# A nanobody against the RNase H domain of xenotropic MuLV-related virus

This site on the RNase H type-1 domain of the Gag-Pol polyprotein posed a mixed chemical problem. A binder had to satisfy the backbone hydrogen bonds of a strand edge while fitting against helices that carried aromatic, aliphatic and charged side chains close together.

Target sequence: PDADYTWYTDGSSFLQEGQRRAGAAVTTETEVIWARALPAGTSAQRAELIALTQALKMAEGKKLNVYTDSRYAFATAHVHGEIYRRRGLLTSEGREIKNKNEILALLKALFLPKRLSIIHCPGHQKGNSAEARGNRMADQAAREAAM

Starting nanobody (VHH): EVQLVESGGGLVQPGRSLTLSCAASGFSVSTSPMGWYRQAPGKQRELVALIRGGLTFYADSVKGRFTISRDNAKNSIYLQMNSLRPEDTALYYCAKDVRTLRGNIITVEAYWGQGTQVTVSS

This is the structural model for those sequences.
């Protein structure tokens, strides 16, 4: 409700001329707060974790509402992250989890904002709501950073 | 019911050490995110150190001087504060992080103890 920042995050990973390009972004509805190209080969899931983690870091000590359209990042922040910690960062089959370092960074960053709400929203919405505009802004910024 | 009771604060000279304790009840410290925060007069409460499982995090201003630890048998966490400086003077709070999921929203908040005063002064 009463937040210092309301930000939208997105990670993008796509093929361009045979190379996998990736980017991450944190935006408002109208401004890019942070955007970066990520190392070639970065997966979409990893990019989403990086974007969300960055928003949390930039909101250290602040009240943050942050939106993600990534079910993976959302679940990692709540259910998947907790399960992996209890199993020593192993899958249910005992294998090392994918994106271990990025998951650990996210789990640490969750404690940085003074108050935090993470909101999962559908991606690629076509409406004119604040949520839809913010998600499109973040998506565009992440793609542009990757290029 | 969740209770957090801090102790160990006091008046110390710069350069000295102090250990803060936080006794927890109503939940297990072994599986709950826990931390120490501090608030100086007229300033906002700030994070000092966090512990969750085997993971720790420290504010830059205390890194290398403060160490957070956990004793599962006593259901307690501690903050070892070395090389204390006047700017470390504050009311120190033990905190438990609480996460809730309601629909498509995760909310992260903290329960706080009453605090223990640390004063670093000549």
């Amino acid at each position: 409700p009463d937040a210092d920042y309301t930000w939208y995050t997105d990670g993008s990973s796509f093929l361009q001329e045979g190379q996998r390009r990736a980017g991450a972004a944190v935006t408002t509805e109208t401004e890019v707060i942070w955007a970066r190209a990520l190392p070639a080969g970065t997966s979409a899931q990893r990019a989403e974790l990086i974007a969300l983690t960055q928003a949390l870091k930039m909101a250290e000590g602040k009240k943050l509402n942050v939106y993600t359209d990534s079910r993976y990042a959302f679940a990692t922040a709540h259910v998947h992250g907790e399960i992996y910690r209890r199993r020593g960062l192993l899958t249910s089959e005992g294998r090392e989890i994918k994106n271990k370092n990025e998951i650990l960074a996210l789990l640490k960053a969750l404690f940085l904002p003074k108050r935090l709400s993470i909101i999962h929203c559908p991606g690629h919405q076509k409406g004119n709501s604040a949520e839809a505009r913010g998600n499109r802004m973040a998506d565009q910024a992440a793609r542009e950073a990757a290029m | 019911e969740v209770q957090l009771v801090e102790s160990g604060g006091g008046l110390v000279q710069p350069g000295r050490s102090l250990t803060l304790s936080c006794a927890a009840s109503g939940f297990s410290v072994s599986t709950s995110p826990m931390g120490w925060y501090r608030q100086a007069p007229g300033k906002q409460r700030e994070l000092v150190a966090l512990i969750r499982g085997g993971l720790t995090f420290y504010a830059d201003s205390v890194k290398g001087r403060f160490t957070i630890s956990r004793d599962n048998a006593k259901n307690s966490i501690y903050l070892q504060m070395n090389s204390l400086r006047p700017e470390d003077t504050a009311l120190y709070y033990c905190a438990k992080d609480v996460r809730t999921l309601r629909g498509n929203i995760i909310t992260v908040e903290a329960y706080w103890g009453q605090g223990t005063q640390v004063t670093v002064s000549s």

All structures and binding outcomes were computed rather than measured. Residues were numbered sequentially along each chain, not by an antibody scheme. Each design was compared with the template, the best design up to that point.

## The CDR3 loop and the strand edge

In the starting model, the backbones of binder N104, I106 and V108 paired with those of target H120, I118 and L116, while binder L50 and D97 rested against target F111.

L101H/N104W/I105F produced a large predicted loss. Binder L101 had lain against target F74 and H78, binder N104 against target H120, and binder I105 against target I119. With three aromatic replacements the nanobody could not be placed reliably, so no single change could be blamed.

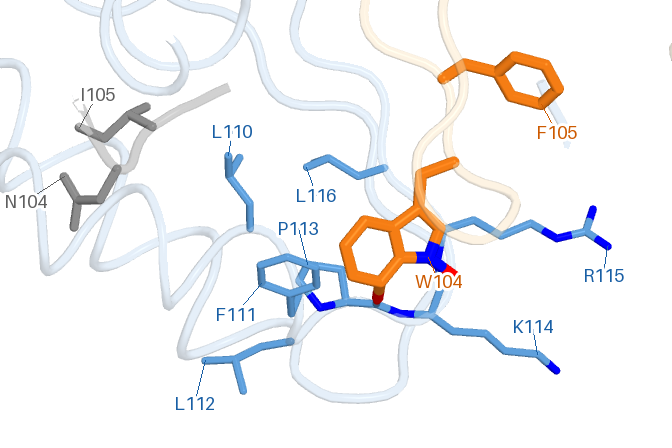
N104W and I105F near target F111, R115 and L116, with the old binder laid onto the new pose (old side chains gray, new ones orange, target residues blue). Only one of the repeated predictions is pictured each time, with dashes for its possible hydrogen bonds; only those that persist from model to model count as bonds in the text.

E109Y left predicted affinity essentially unchanged. The glutamate had touched target R115, whereas the tyrosine found no lasting partner. The nanobody shifted, bringing binder R52 to target E82 and binder F57 to target R85, but also placing binder R99 near that arginine's like charge.

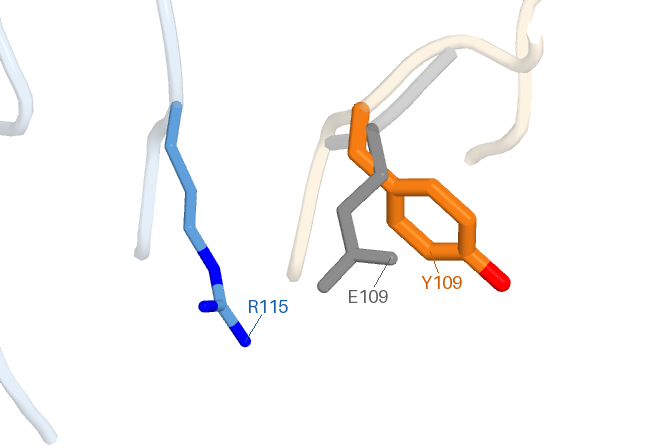
E109Y beside target R115.

## CDR2, CDR3 and the helical face

R52E/F57N/L101Q ranked level with the template. Binder R52 had only grazed target L107 and F111. In a shifted pose, the glutamate met target R86 but sat near the similarly charged target E82. Binder N57 made only marginal contact, binder Q101 kept target F74 without H78, and binder L50 left target F111.

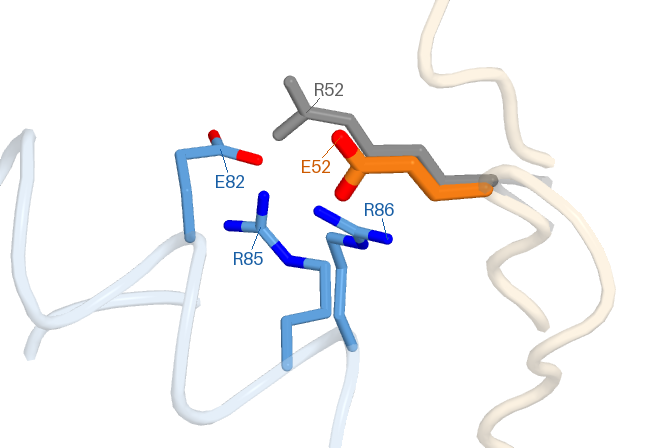
R52E with target E82, R85 and R86, the old binder superimposed on the new pose.

L55W/T56D/L101T gave neither a predicted gain nor a loss. The tryptophan spread across target R85, L104, L107 and K108, a surface the leucine had scarcely reached. Binder D56 brushed target K108, and binder T101 hydrogen-bonded to target H78 but gave up target F74. Gains and losses may have offset each other.

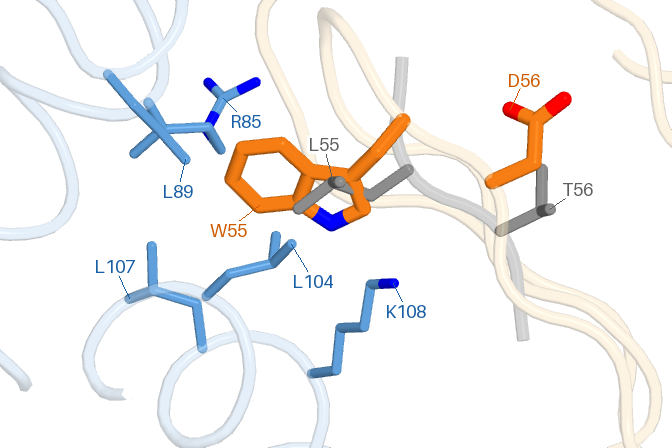
L55W and T56D with target R85, L104, L107 and K108.

I105V was predicted to bind about as well as the template. Valine lay against target I119 just as isoleucine had, suggesting that the extra carbon contributed little.

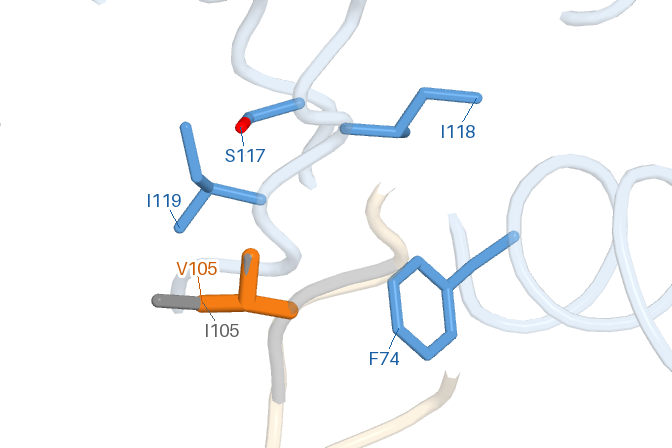
I105V beside target S117, I118 and I119.

I106H ranked far worse. The isoleucine had nestled among target F74, A77 and H78 while its backbone bonded to target I118. With histidine, no dependable binding pose emerged. A polar, flat ring probably could not substitute for a branched hydrocarbon where helix and strand met.

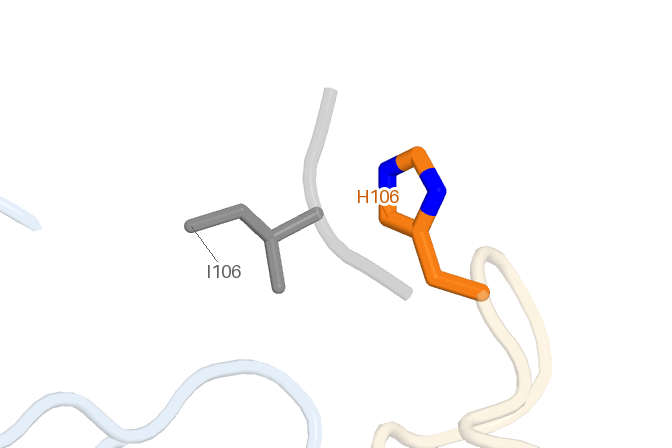
I106H, with the old binder laid onto the new pose and no target residue close enough to be drawn.

L50M/L55Q/I105V made no appreciable difference to predicted affinity. Methionine kept the leucine's contact with target F111 and added target H80, binder Q55 reached target G81, and binder V105 stayed on target I119. The pose moved without benefit, and the starting sequence remained the template.

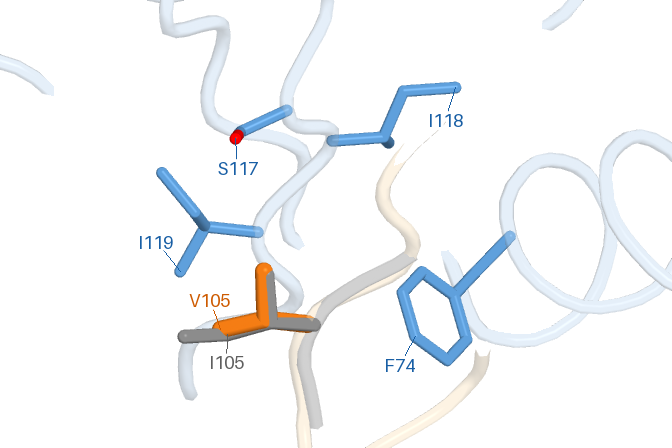
I105V with target F74, I118 and I119.

## Around target F111 and the adjoining strand

R52I produced a large predicted gain and became the template. Where arginine had only skimmed target L107 and F111, isoleucine settled against the F111 ring. Binder L47 also reached target L112, and the backbone of binder Y58 hydrogen-bonded to target K108. A compact nonpolar side chain probably suited this hydrophobic patch better than a long, charged one that was costly to remove from water.

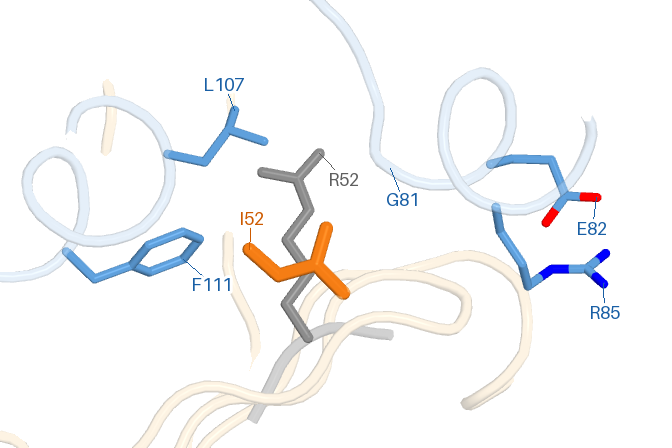
R52I with target R85, L107 and F111.

With P33A/I105T/A110S, predicted affinity rose slightly, and all three replacements were carried forward. Binder residue 33 still touched target F111, binder residue 105 still touched target I119, and binder residue 110 still had no consistent partner. The contacts did not explain the gain.

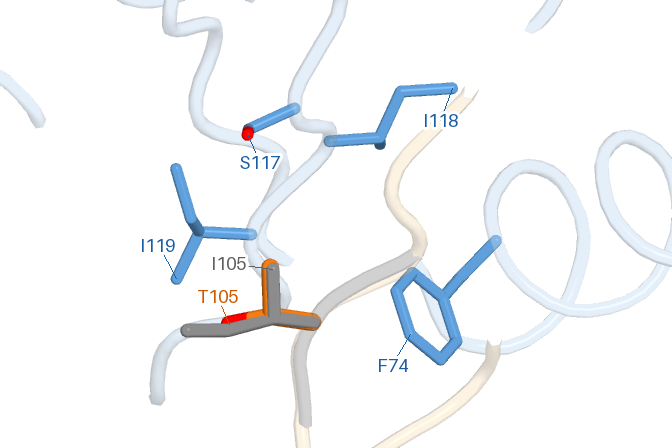
I105T beside target S117, I118 and I119.

V108I ranked about the same and was not kept. Isoleucine preserved the valine's packing and backbone bond with target L116 and extended to target L110. The extra carbon was apparently accommodated without net advantage.

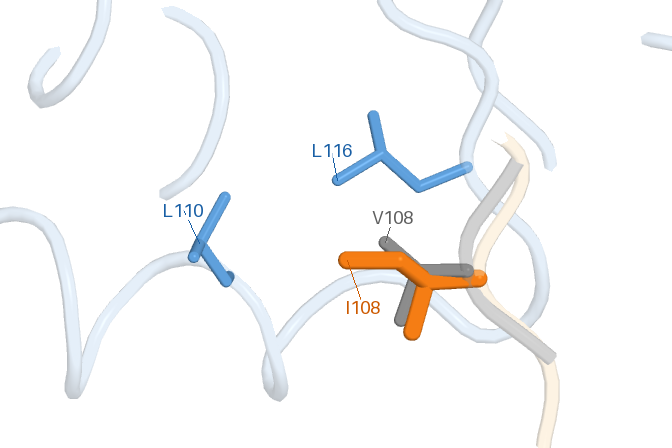
V108I with target L110 and L116.

I52N/F57W/N104Y was expected to be a much weaker binder. Binder residue 52 exchanged its contact with target F111 for a hydrogen bond to the backbone of target G81. Binder W57 kept target K108 but traded target L104 for L112, while binder Y104 preserved the contacts with target H120. Binder Y37 also lost its bond to the backbone of target F111. Losing the isoleucine was a plausible cause, given R52I, although this design did not isolate it.

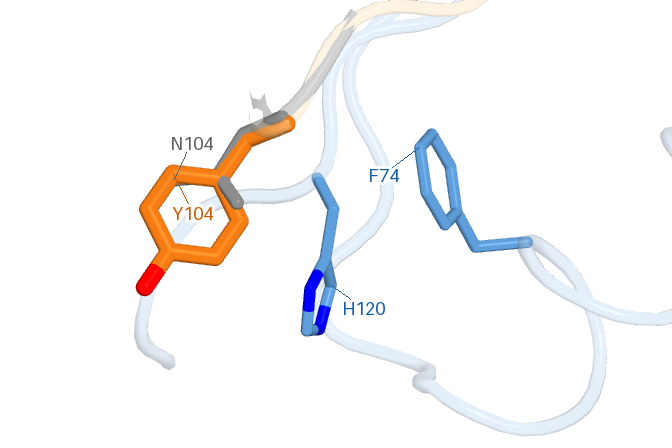
N104Y with target F74 and H120.

F57I/D97Y/T105Y was predicted to bind worse. Binder residues 57 and 105 kept their partners. Binder Y97 stayed on target F111, as the aspartate had, and added target L110 and a hydrogen bond to the backbone of target L107. However, binder I52 came off target F111 and binder L47 off target L112, so the added bulk may have displaced more useful contacts.

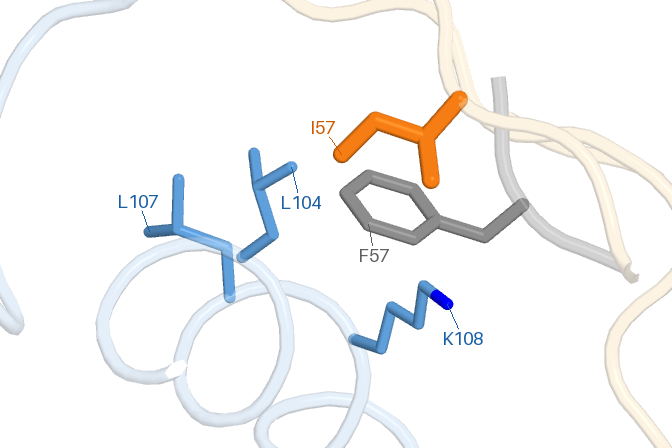
F57I with target L104, L107 and K108.

## The flanks of CDR3

E109Y, tried on the current template, again left predicted affinity about where it was. The glutamate's salt bridge with target R115 disappeared, and the tyrosine made no stable contact in its place. That charge pair therefore seemed dispensable.

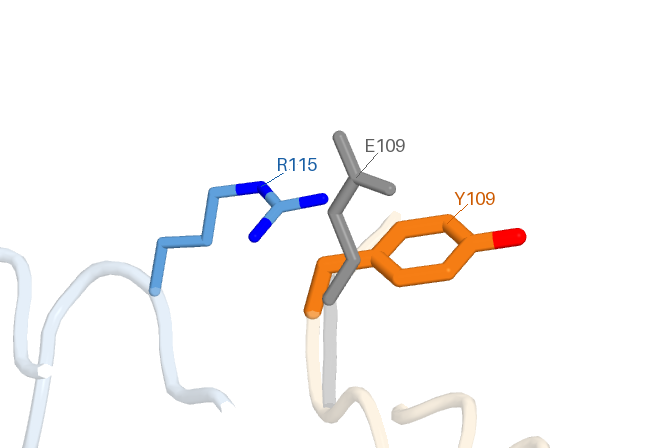
E109Y and target R115.

With L55V/R99Q/V108Y, predicted affinity fell sharply. Binder residue 55 moved from target L89 and L104 to R86. Binder Q99 kept the arginine's hydrogen bond to the backbone of target A77 and added one to target H78. Binder Y108 retained target L116 and reached target A77, L110 and I118. Yet the pose shifted, separating binder L50 from target F111 and binder L47 from target L112. The bulky tyrosine may have forced this movement, though it was never tested alone.

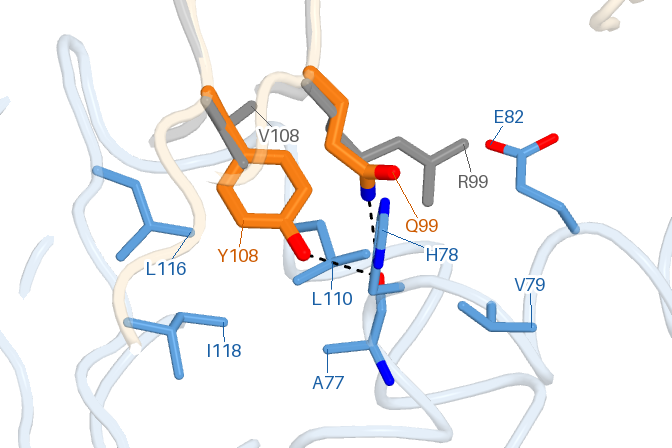
V108Y and R99Q with target A77, H78, L110 and L116.

R99M ranked better and became the template. Methionine gave up the hydrogen bond to the backbone of target A77 and lay against target H78 and L110 instead. The backbone of binder L47 gained a bond to target E60, while binder L55 left target L89 and L104. A flexible, uncharged side chain probably matched this partly nonpolar surface better than arginine.

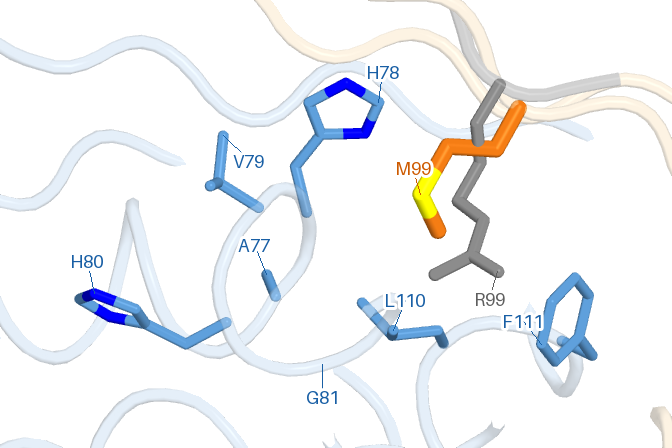
R99M with target A77, H78 and L110.

## The interface as a whole

The best design carried P33A/R52I/R99M/I105T/A110S. It was predicted to bind far better than the starting nanobody, with a confidently modelled interface.

Final sequence: EVQLVESGGGLVQPGRSLTLSCAASGFSVSTSAMGWYRQAPGKQRELVALIIGGLTFYADSVKGRFTISRDNAKNSIYLQMNSLRPEDTALYYCAKDVMTLRGNTITVESYWGQGTQVTVSS

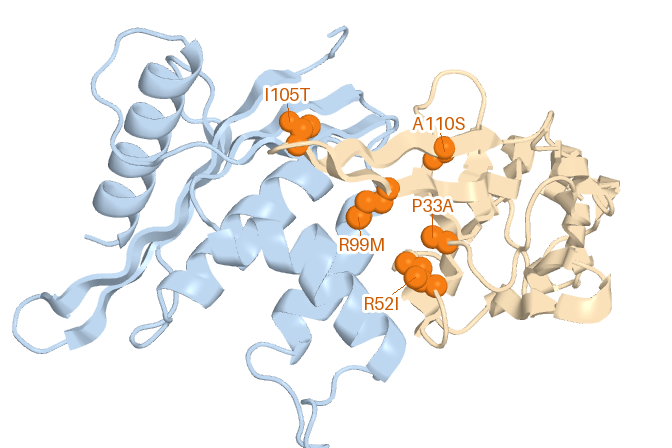
The final complex, with the target pale blue, the binder pale orange and the side chains that differ from the start as orange spheres.

The predictions favored a binder that combined strand pairing with nonpolar cover of the helices. Binder residues 104, 106 and 108 supplied the backbone bonds, with a branched hydrocarbon at 106 facing target F74, A77 and H78, and valine or isoleucine serving at 108. Binder residues 33, 50, 52 and 97 gathered around target F111, with binder L47 and F57 covering the adjoining surface. The clearest preferences were for isoleucine at binder position 52 and methionine at 99, each over arginine, whereas binder positions 105 and 109 tolerated change.

The predictions disfavored histidine at binder position 106. Less certainly, because the replacements came in groups, they also disfavored asparagine at 52, tyrosine at 97 or 108, and several new aromatic rings in CDR3 at once. Extra contacts brought no predicted benefit when existing packing on target F111 and L112 was lost.